Client: The site is a patch of strands and loops where acidic and basic side chains mix with amides, glycines and a tyrosine. What suits such a polar surface? The target is the RQC P-site tRNA stabilizing factor from Clostridia, and the binder is a nanobody.

Target: MRLDKFLKVSRIIKRRSVANELCDGGRVAVNGRTAKASYKVEVGDNIVVTIGDRVDSFEVLSTVERPGKEAAALMFKKV

Starting nanobody: QVQLVESGGGLVQAGGSLRLSCAASGIIGDLTFMAWYRQDPGKQRALVARIFDGGNTQYDDSVKGRFTISRDNAKNTVHLQMNSLKPEDTAVYYCNAYEFVRRERYWGQGTQVTVSS

Predicted complex (target, then binder):
């Protein structure tokens, strides 16, 4: 699953276009390295999203393609 | 190709301490993080602690203040100092490492930690 899609379907970022822009702007790191929107996310990846002064860190728990709202909240753990 | 070997597991009474060690060997590139996971019977492996090559650390809330992860970059080793152990900490502990350039994950075979009440 692409990084921008993961951020959107997990509901970490509401819109895919915003997730894509954050990745292109260098505001998303995977496993300690800045990653492009096309980065293939895997279970066990660490994702850090920086928006202004806010820094959120997540561990990827699943990459289910079409999660409902409840399943989407289970795709990650905030760390 | 990287191989991870854990050591330091065992049986300890509640309130005791253990130190886990893991050595990486083989053709080692940049290990951007090393980590410890644990697996309770019947559950999936869960992150306990992670340390990045820059020194930043992450901990599961259940171990904060009790466990300390550390890394020796020159020796490609990671350690988990486990203090104030509880019976709930009983699990198989797995060493984990990630190499970003190859996008490769490596796992150890696991070491048993048993904390008796």
């Amino acid at each position: 699953m692409r990084l921008d899609k993961f951020l959107k379907v997990s509901r970490i970022i509401k819109r895919r276009s915003v997730a894509n822009e954050l990745c292109d702007g260098g505001r998303v790191a995977v496993n300690g390295r800045t990653a492009k929107a096309s980065y293939k996310v895997e279970v066990g990846d660490n994702i850090v999203v920086t928006i202004g002064d806010r820094v959120d860190s997540f561990e990827v728990l699943s990459t289910v393609e079409r999660p409902g709202k409840e399943a989407a909240a289970l795709m990650f753990k905030k760390v | 190709q990287v191989q991870l070997v854990e050591s330091g597991g065992g049986l300890v009474q509640a309130g005791g301490s253990l130190r886990l060690s893991c050595a990486a060997s083989g053709i080692i590139g940049d290990l951007t993080f090393m980590a410890w996971y644990r697996q309770d019977p019947g559950k999936q492996r869960a992150l306990v602690a992670r340390i990045f090559d820059g020194g930043n650390t992450q901990y599961d809330d259940s171990v904060k203040g009790r466990f300390t992860i550390s890394r020796d970059n020159a020796k490609n080793t990671v350690h988990l100092q486990m203090n104030s152990l509880k019976p709930e900490d009983t699990a198989v502990y797995y060493c984990n490492a990630y190499e970003f350039v190859r996008r490769e994950r490596y796992w150890g075979q696991g070491t048993q930690v048993t904390v008796s009440s």

Consultant: Polar groups give up water when buried, so they generally need partners in return. All structures and outcomes here are computed, not measured, with each effect coming from a comparison of predicted interfaces. Numbering runs sequentially along each chain, without an antibody scheme.

Client: Does Q58H/Y98Q/F100W make the nanobody stickier to the target?

Consultant: No, it is predicted to be far less sticky. In the starting design, Q58 hydrogen-bonds to target N46 and S57, Y98 rests against target N31 and hydrogen-bonds to target Y39, and F100 lies against target R33 and Y39. The variant has no reliable placement, and the three changes cannot be judged separately.

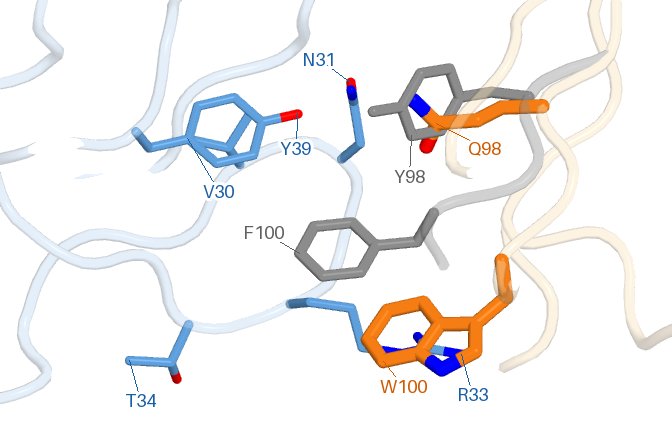
Y98Q and F100W near target N31, R33 and Y39, with old side chains gray, new ones orange and target residues blue. Here and below, any dashes link polar atoms that lie close in one sampled model; the discussion ignores those that don't recur across predictions.

Client: Determine whether binding rises after D30P/T57A/V101E.

Consultant: Yes, predicted binding rises, and this becomes the working design. These positions lie in the binder's CDR1, CDR2 and CDR3, respectively. None holds a steady contact with the target before or after, so the contacts do not explain the gain.

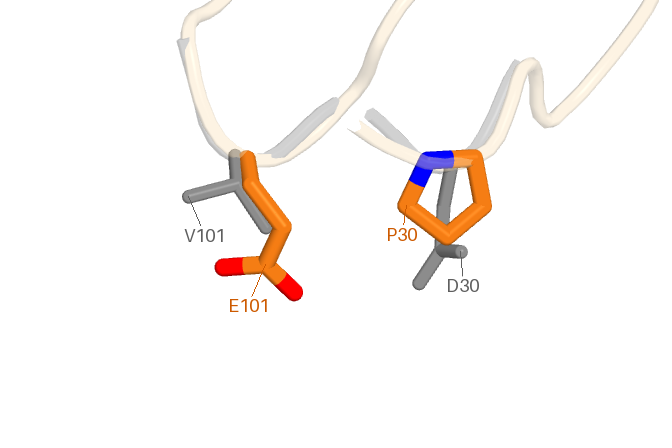
D30P and V101E, with no target residue near enough to draw.

Client: Is R103E worth synthesizing if I want tighter binding?

Consultant: No, it is expected to bind far worse. R103, in CDR3, lies against target Y39 and K40, hydrogen-bonds to Y39 and the K40 backbone, and forms a salt bridge with target E42. Glutamate presumably cannot replace those hydrogen bonds and would repel E42. No dependable complex emerges.

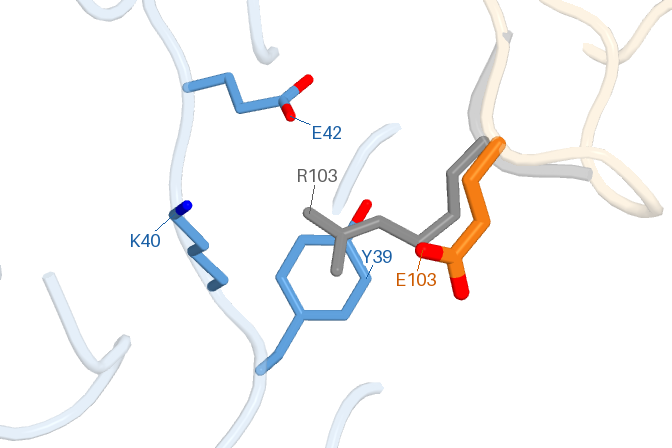
R103E beside target Y39, K40 and E42.

Client: Tell me whether F100N improves affinity.

Consultant: No, predicted affinity drops. The binder's phenylalanine rests against target R33 and Y39, whereas asparagine only grazes those residues, V30 and N31. Arginine and tyrosine both offer flat faces to an aromatic ring, and a small amide probably covers too little of them.

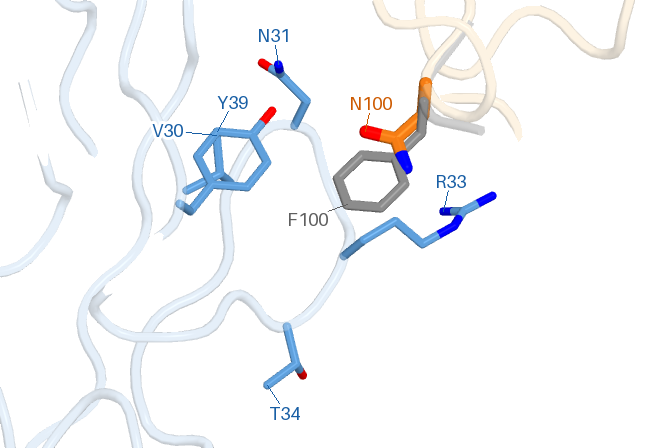
F100N among target V30, N31, R33 and Y39.

Client: Does R50F/F100Y/R103K bind more tightly than the working design?

Consultant: No, far less tightly in the prediction, with no settled position on the target. R50, in CDR2, normally hydrogen-bonds to the backbone of target G44 and pairs with target E59, which phenylalanine cannot do. The binder also gains a hydroxyl at 100, near target R33 and Y39, and keeps its charge at 103 with fewer hydrogen-bonding options. Any of these could contribute.

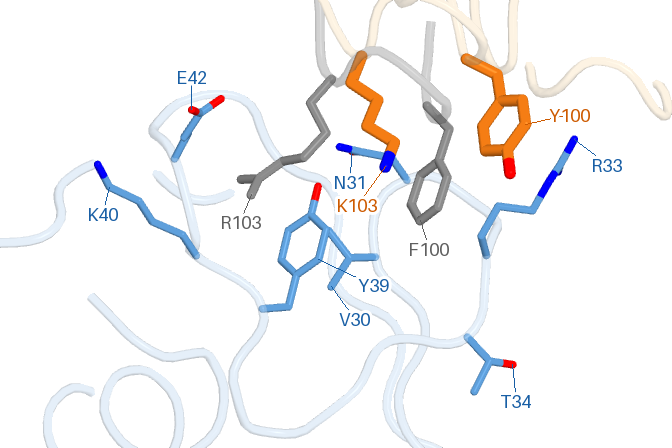
F100Y and R103K near target R33, Y39, K40 and E42.

Client: Does R50L make it stickier?

Consultant: No, it is modelled as about equally sticky, and R50 stays. Leucine gives up the bonds to target G44 and E59 and leans on target N46. Binder Y37 also loses its hydrogen bond to E59, and binder R105 its salt bridge to target E42. Those links appear dispensable here, or the new packing offsets them.

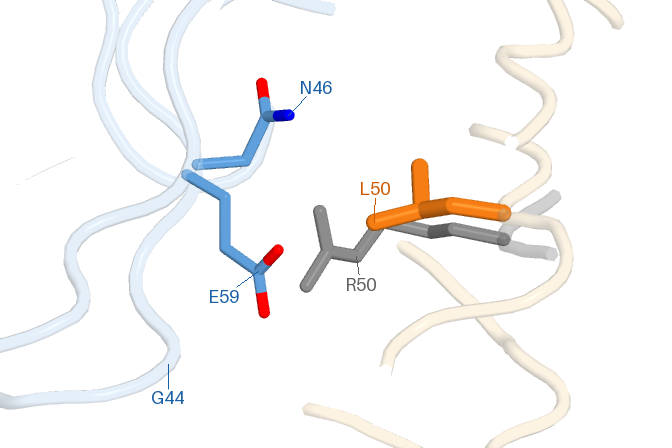
R50L with target G44, N46 and E59.

Client: Determine whether binding rises after F100W.

Consultant: Yes, computed binding rises, and W100 joins the working design. Tryptophan meets the same target residues, R33 and Y39, and its larger ring plausibly covers them better, which fits the decline with asparagine. The gain comes even though binder R103 loses its hold on target K40. The first step also contained F100W, so that loss likely involved its companions.

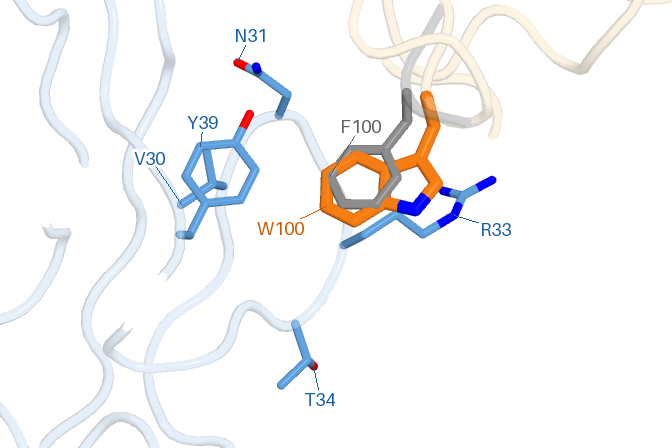
F100W beside target N31, R33 and Y39.

Client: Is R50Y/R105F worth synthesizing for tighter binding?

Consultant: No, binding is predicted to be much worse, and the docking is uncertain. R105, in CDR3, forms salt bridges with target E42 and D45 and hydrogen-bonds to the backbone of target V43 and G44. Phenylalanine can do neither. Since the binder tolerates leucine at 50, I suspect R105F, though tyrosine's bulk near target N46 could also matter.

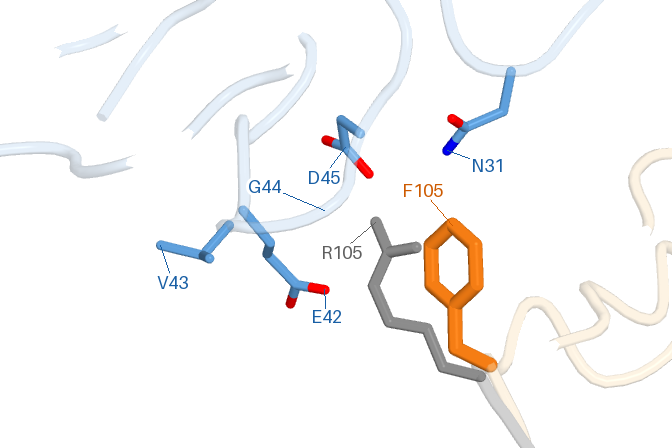
R105F near target E42, V43, G44 and D45.

Client: Does affinity improve with F33Y/F52I/Y98L?

Consultant: No, predicted affinity drops sharply, and no trustworthy arrangement remains. The original binder rings all press on target N31. F52 also covers target G32 and N46, and Y98 hydrogen-bonds to target Y39. Replacing two rings with aliphatic groups and adding a hydroxyl to the other may spoil that enclosure, but this step singles out none of them.

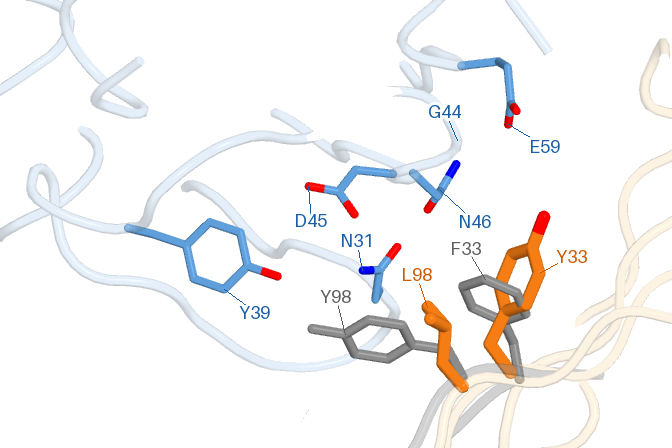
F33Y and Y98L around target N31, Y39 and N46.

Client: Does T32V/W100Y/R105A bind more tightly than the working design?

Consultant: No, it is computed to bind far less tightly, without a credible placement. Binder T32, in CDR1, hydrogen-bonds to the backbone of target N31 and touches target R33, and valine has a similar shape without the hydroxyl. The ring against target R33 and Y39 also shrinks, and alanine cannot pair with target E42 or D45. Their shares of the loss are unknown.

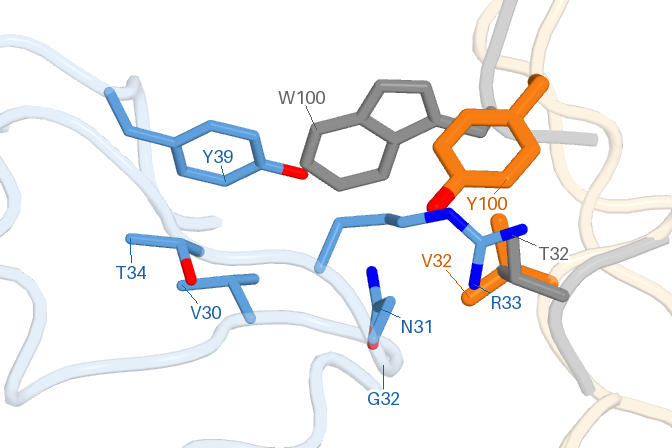
T32V and W100Y near target N31, R33 and Y39.

Client: Is the binder stickier with T32S/D53P?

Consultant: No, it is predicted to be much less sticky. Serine keeps the hydrogen bond to the backbone of target N31 but loses the packing against target R33. Proline, in CDR2, removes the binder's salt bridge to that same arginine. New contacts from binder W100 to target N31, and from binder R103 to target K40 and E42, do not compensate. Both changes loosen the grip on R33, which suggests it matters, though proline may also distort the loop.

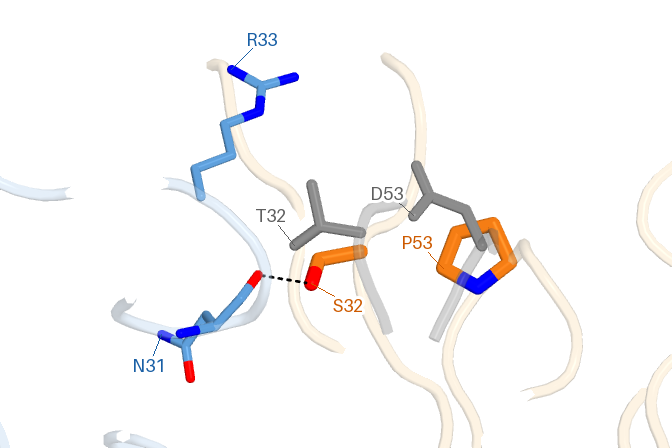
T32S and D53P beside target N31 and R33.

Client: Determine whether binding rises after Y98L alone.

Consultant: No, modelled binding falls steeply, and the nanobody has no assured position. Tyrosine reaches from CDR3 to rest on target N31 and hydrogen-bond to target Y39. Leucine is shorter and has no polar tip, so this spot may need both reach and a hydrogen-bonding group. This change could account for the F33Y/F52I/Y98L result by itself.

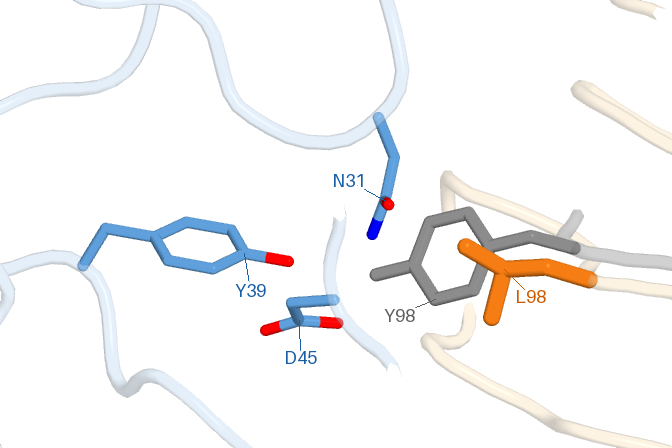
Y98L near target N31, Y39 and D45.

Client: Would R105L be worth synthesizing for a tighter binder?

Consultant: No, it is expected to bind far worse. The nanobody shifts to a different pose, where leucine merely brushes target R15. Arginine's salt bridges to target E42 and D45 are gone, along with its backbone hydrogen bonds. That suggests R105 helps fix the orientation, consistent with the variants carrying phenylalanine or alanine there.

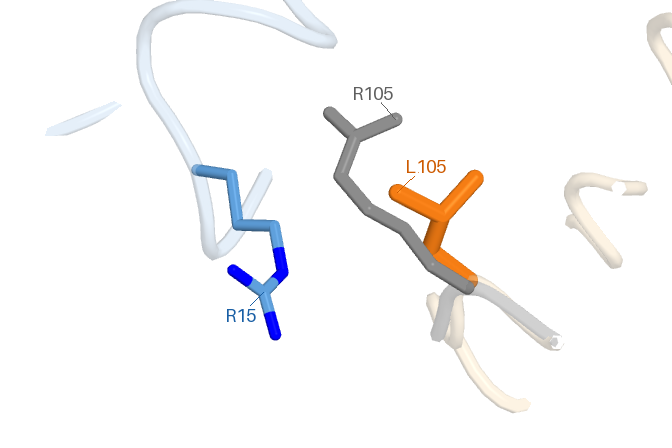
R105L with target R15.

Client: Tell me whether G29S improves affinity.

Consultant: No, predicted affinity is steady, and the working design keeps glycine. Neither residue at this CDR1 position makes a lasting target contact. Binder W100 picks up packing against target V30, with no evident benefit.

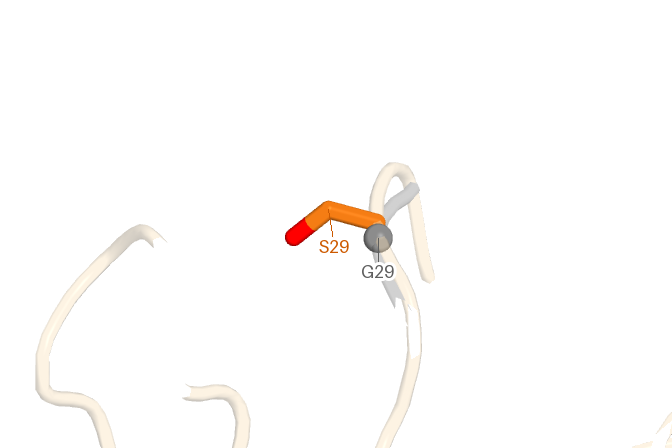
G29S, with no target residue close enough to show.

Client: Does Q58G/Y98K bind more tightly than the working design?

Consultant: Yes, more tightly in the prediction, and both changes are kept. Lysine still lies against target N31, but hydrogen-bonds to the backbone of target G44 in place of tyrosine's bond to target Y39. It has the reach and polar tip that leucine lacks. Glycine gives up the binder's bonds to target N46 and S57 and only skims target V79.

The neighbors rearrange too. Binder R50 leaves target G44 and E59 to hydrogen-bond with S57, and binder Y37 releases E59. Binder F33 gains packing on N46, and binder L47 on V79. Removing glutamine may make room for this, but neither change is isolated.

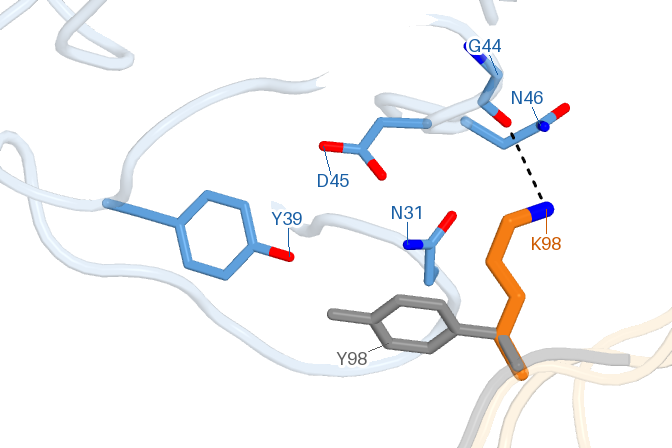
Y98K among target N31, Y39, G44, D45 and N46.

Client: Does P30D/G58N/W100F make it stickier?

Consultant: No, far less sticky by prediction, with no convincing complex. Binder P30 only just reaches target R33, and binder G58 target V79. Asparagine may crowd the rearranged interface, while phenylalanine undoes the favorable enlargement against target R33 and Y39. The individual effects are unresolved.

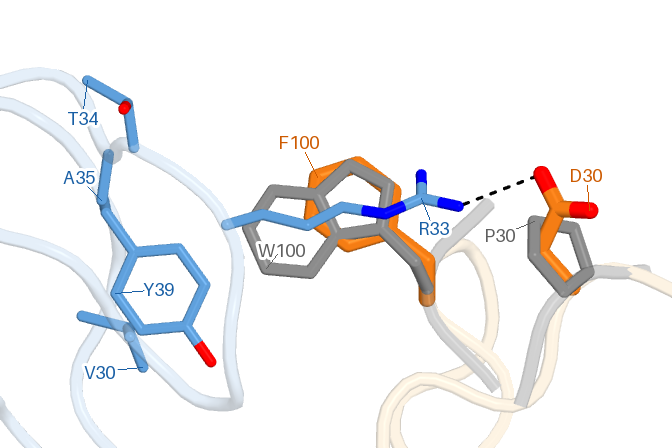
P30D and W100F near target V30, R33 and Y39.

Client: Determine whether binding rises after R103V/R105S.

Consultant: No, computed binding falls greatly, and no reliable pose is found. Both binder arginines pair with target E42. R103 also holds target Y39 and the K40 backbone, and R105 holds target D45 and the V43 backbone. Short, neutral side chains probably cannot replace this network, in line with the single changes at each position.

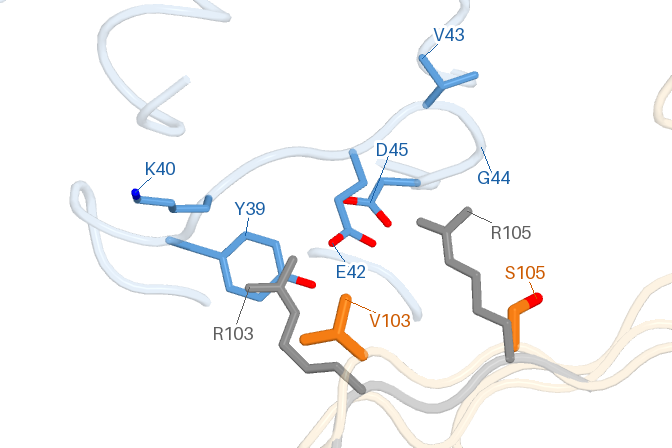
R103V and R105S near target Y39, K40, E42 and D45.

Client: Which design is best overall?

Consultant: The one carrying D30P/T57A/Q58G/Y98K/F100W/V101E. It is predicted to bind far better than the start, with a confidently modelled interface.

Final nanobody: QVQLVESGGGLVQAGGSLRLSCAASGIIGPLTFMAWYRQDPGKQRALVARIFDGGNAGYDDSVKGRFTISRDNAKNTVHLQMNSLKPEDTAVYYCNAKEWERRERYWGQGTQVTVSS

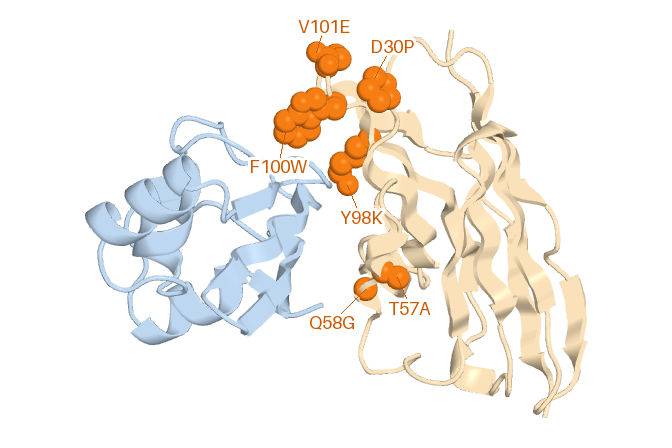
The final complex, with the target pale blue, the binder pale orange and side chains that differ from the start as orange spheres.

Client: What does this target want from a binder?

Consultant: The predictions favor arginines at binder 103 and 105, serving target E42, D45 and the nearby backbone. They favor a large aromatic at binder 100, with tryptophan the best tried, against target R33 and Y39. Binder T32 and D53 hold R33 as well, though they are tested only alongside other changes.

Around target N31, the favored arrangement has binder F33 and F52 plus a long, polar-tipped residue at 98, best as lysine paired with glycine at 58. In the framework, binder L47 rests on target E59 and V79, and binder D60 pairs with target K77, but neither is varied. Binder 29 and 50 show some tolerance, and the benefit of P30, A57 and E101 together remains unexplained.

The predictions argue against reversing the charge at binder 103, putting leucine at 98 or 105, shrinking the ring at 100, or loosening the hold on target R33.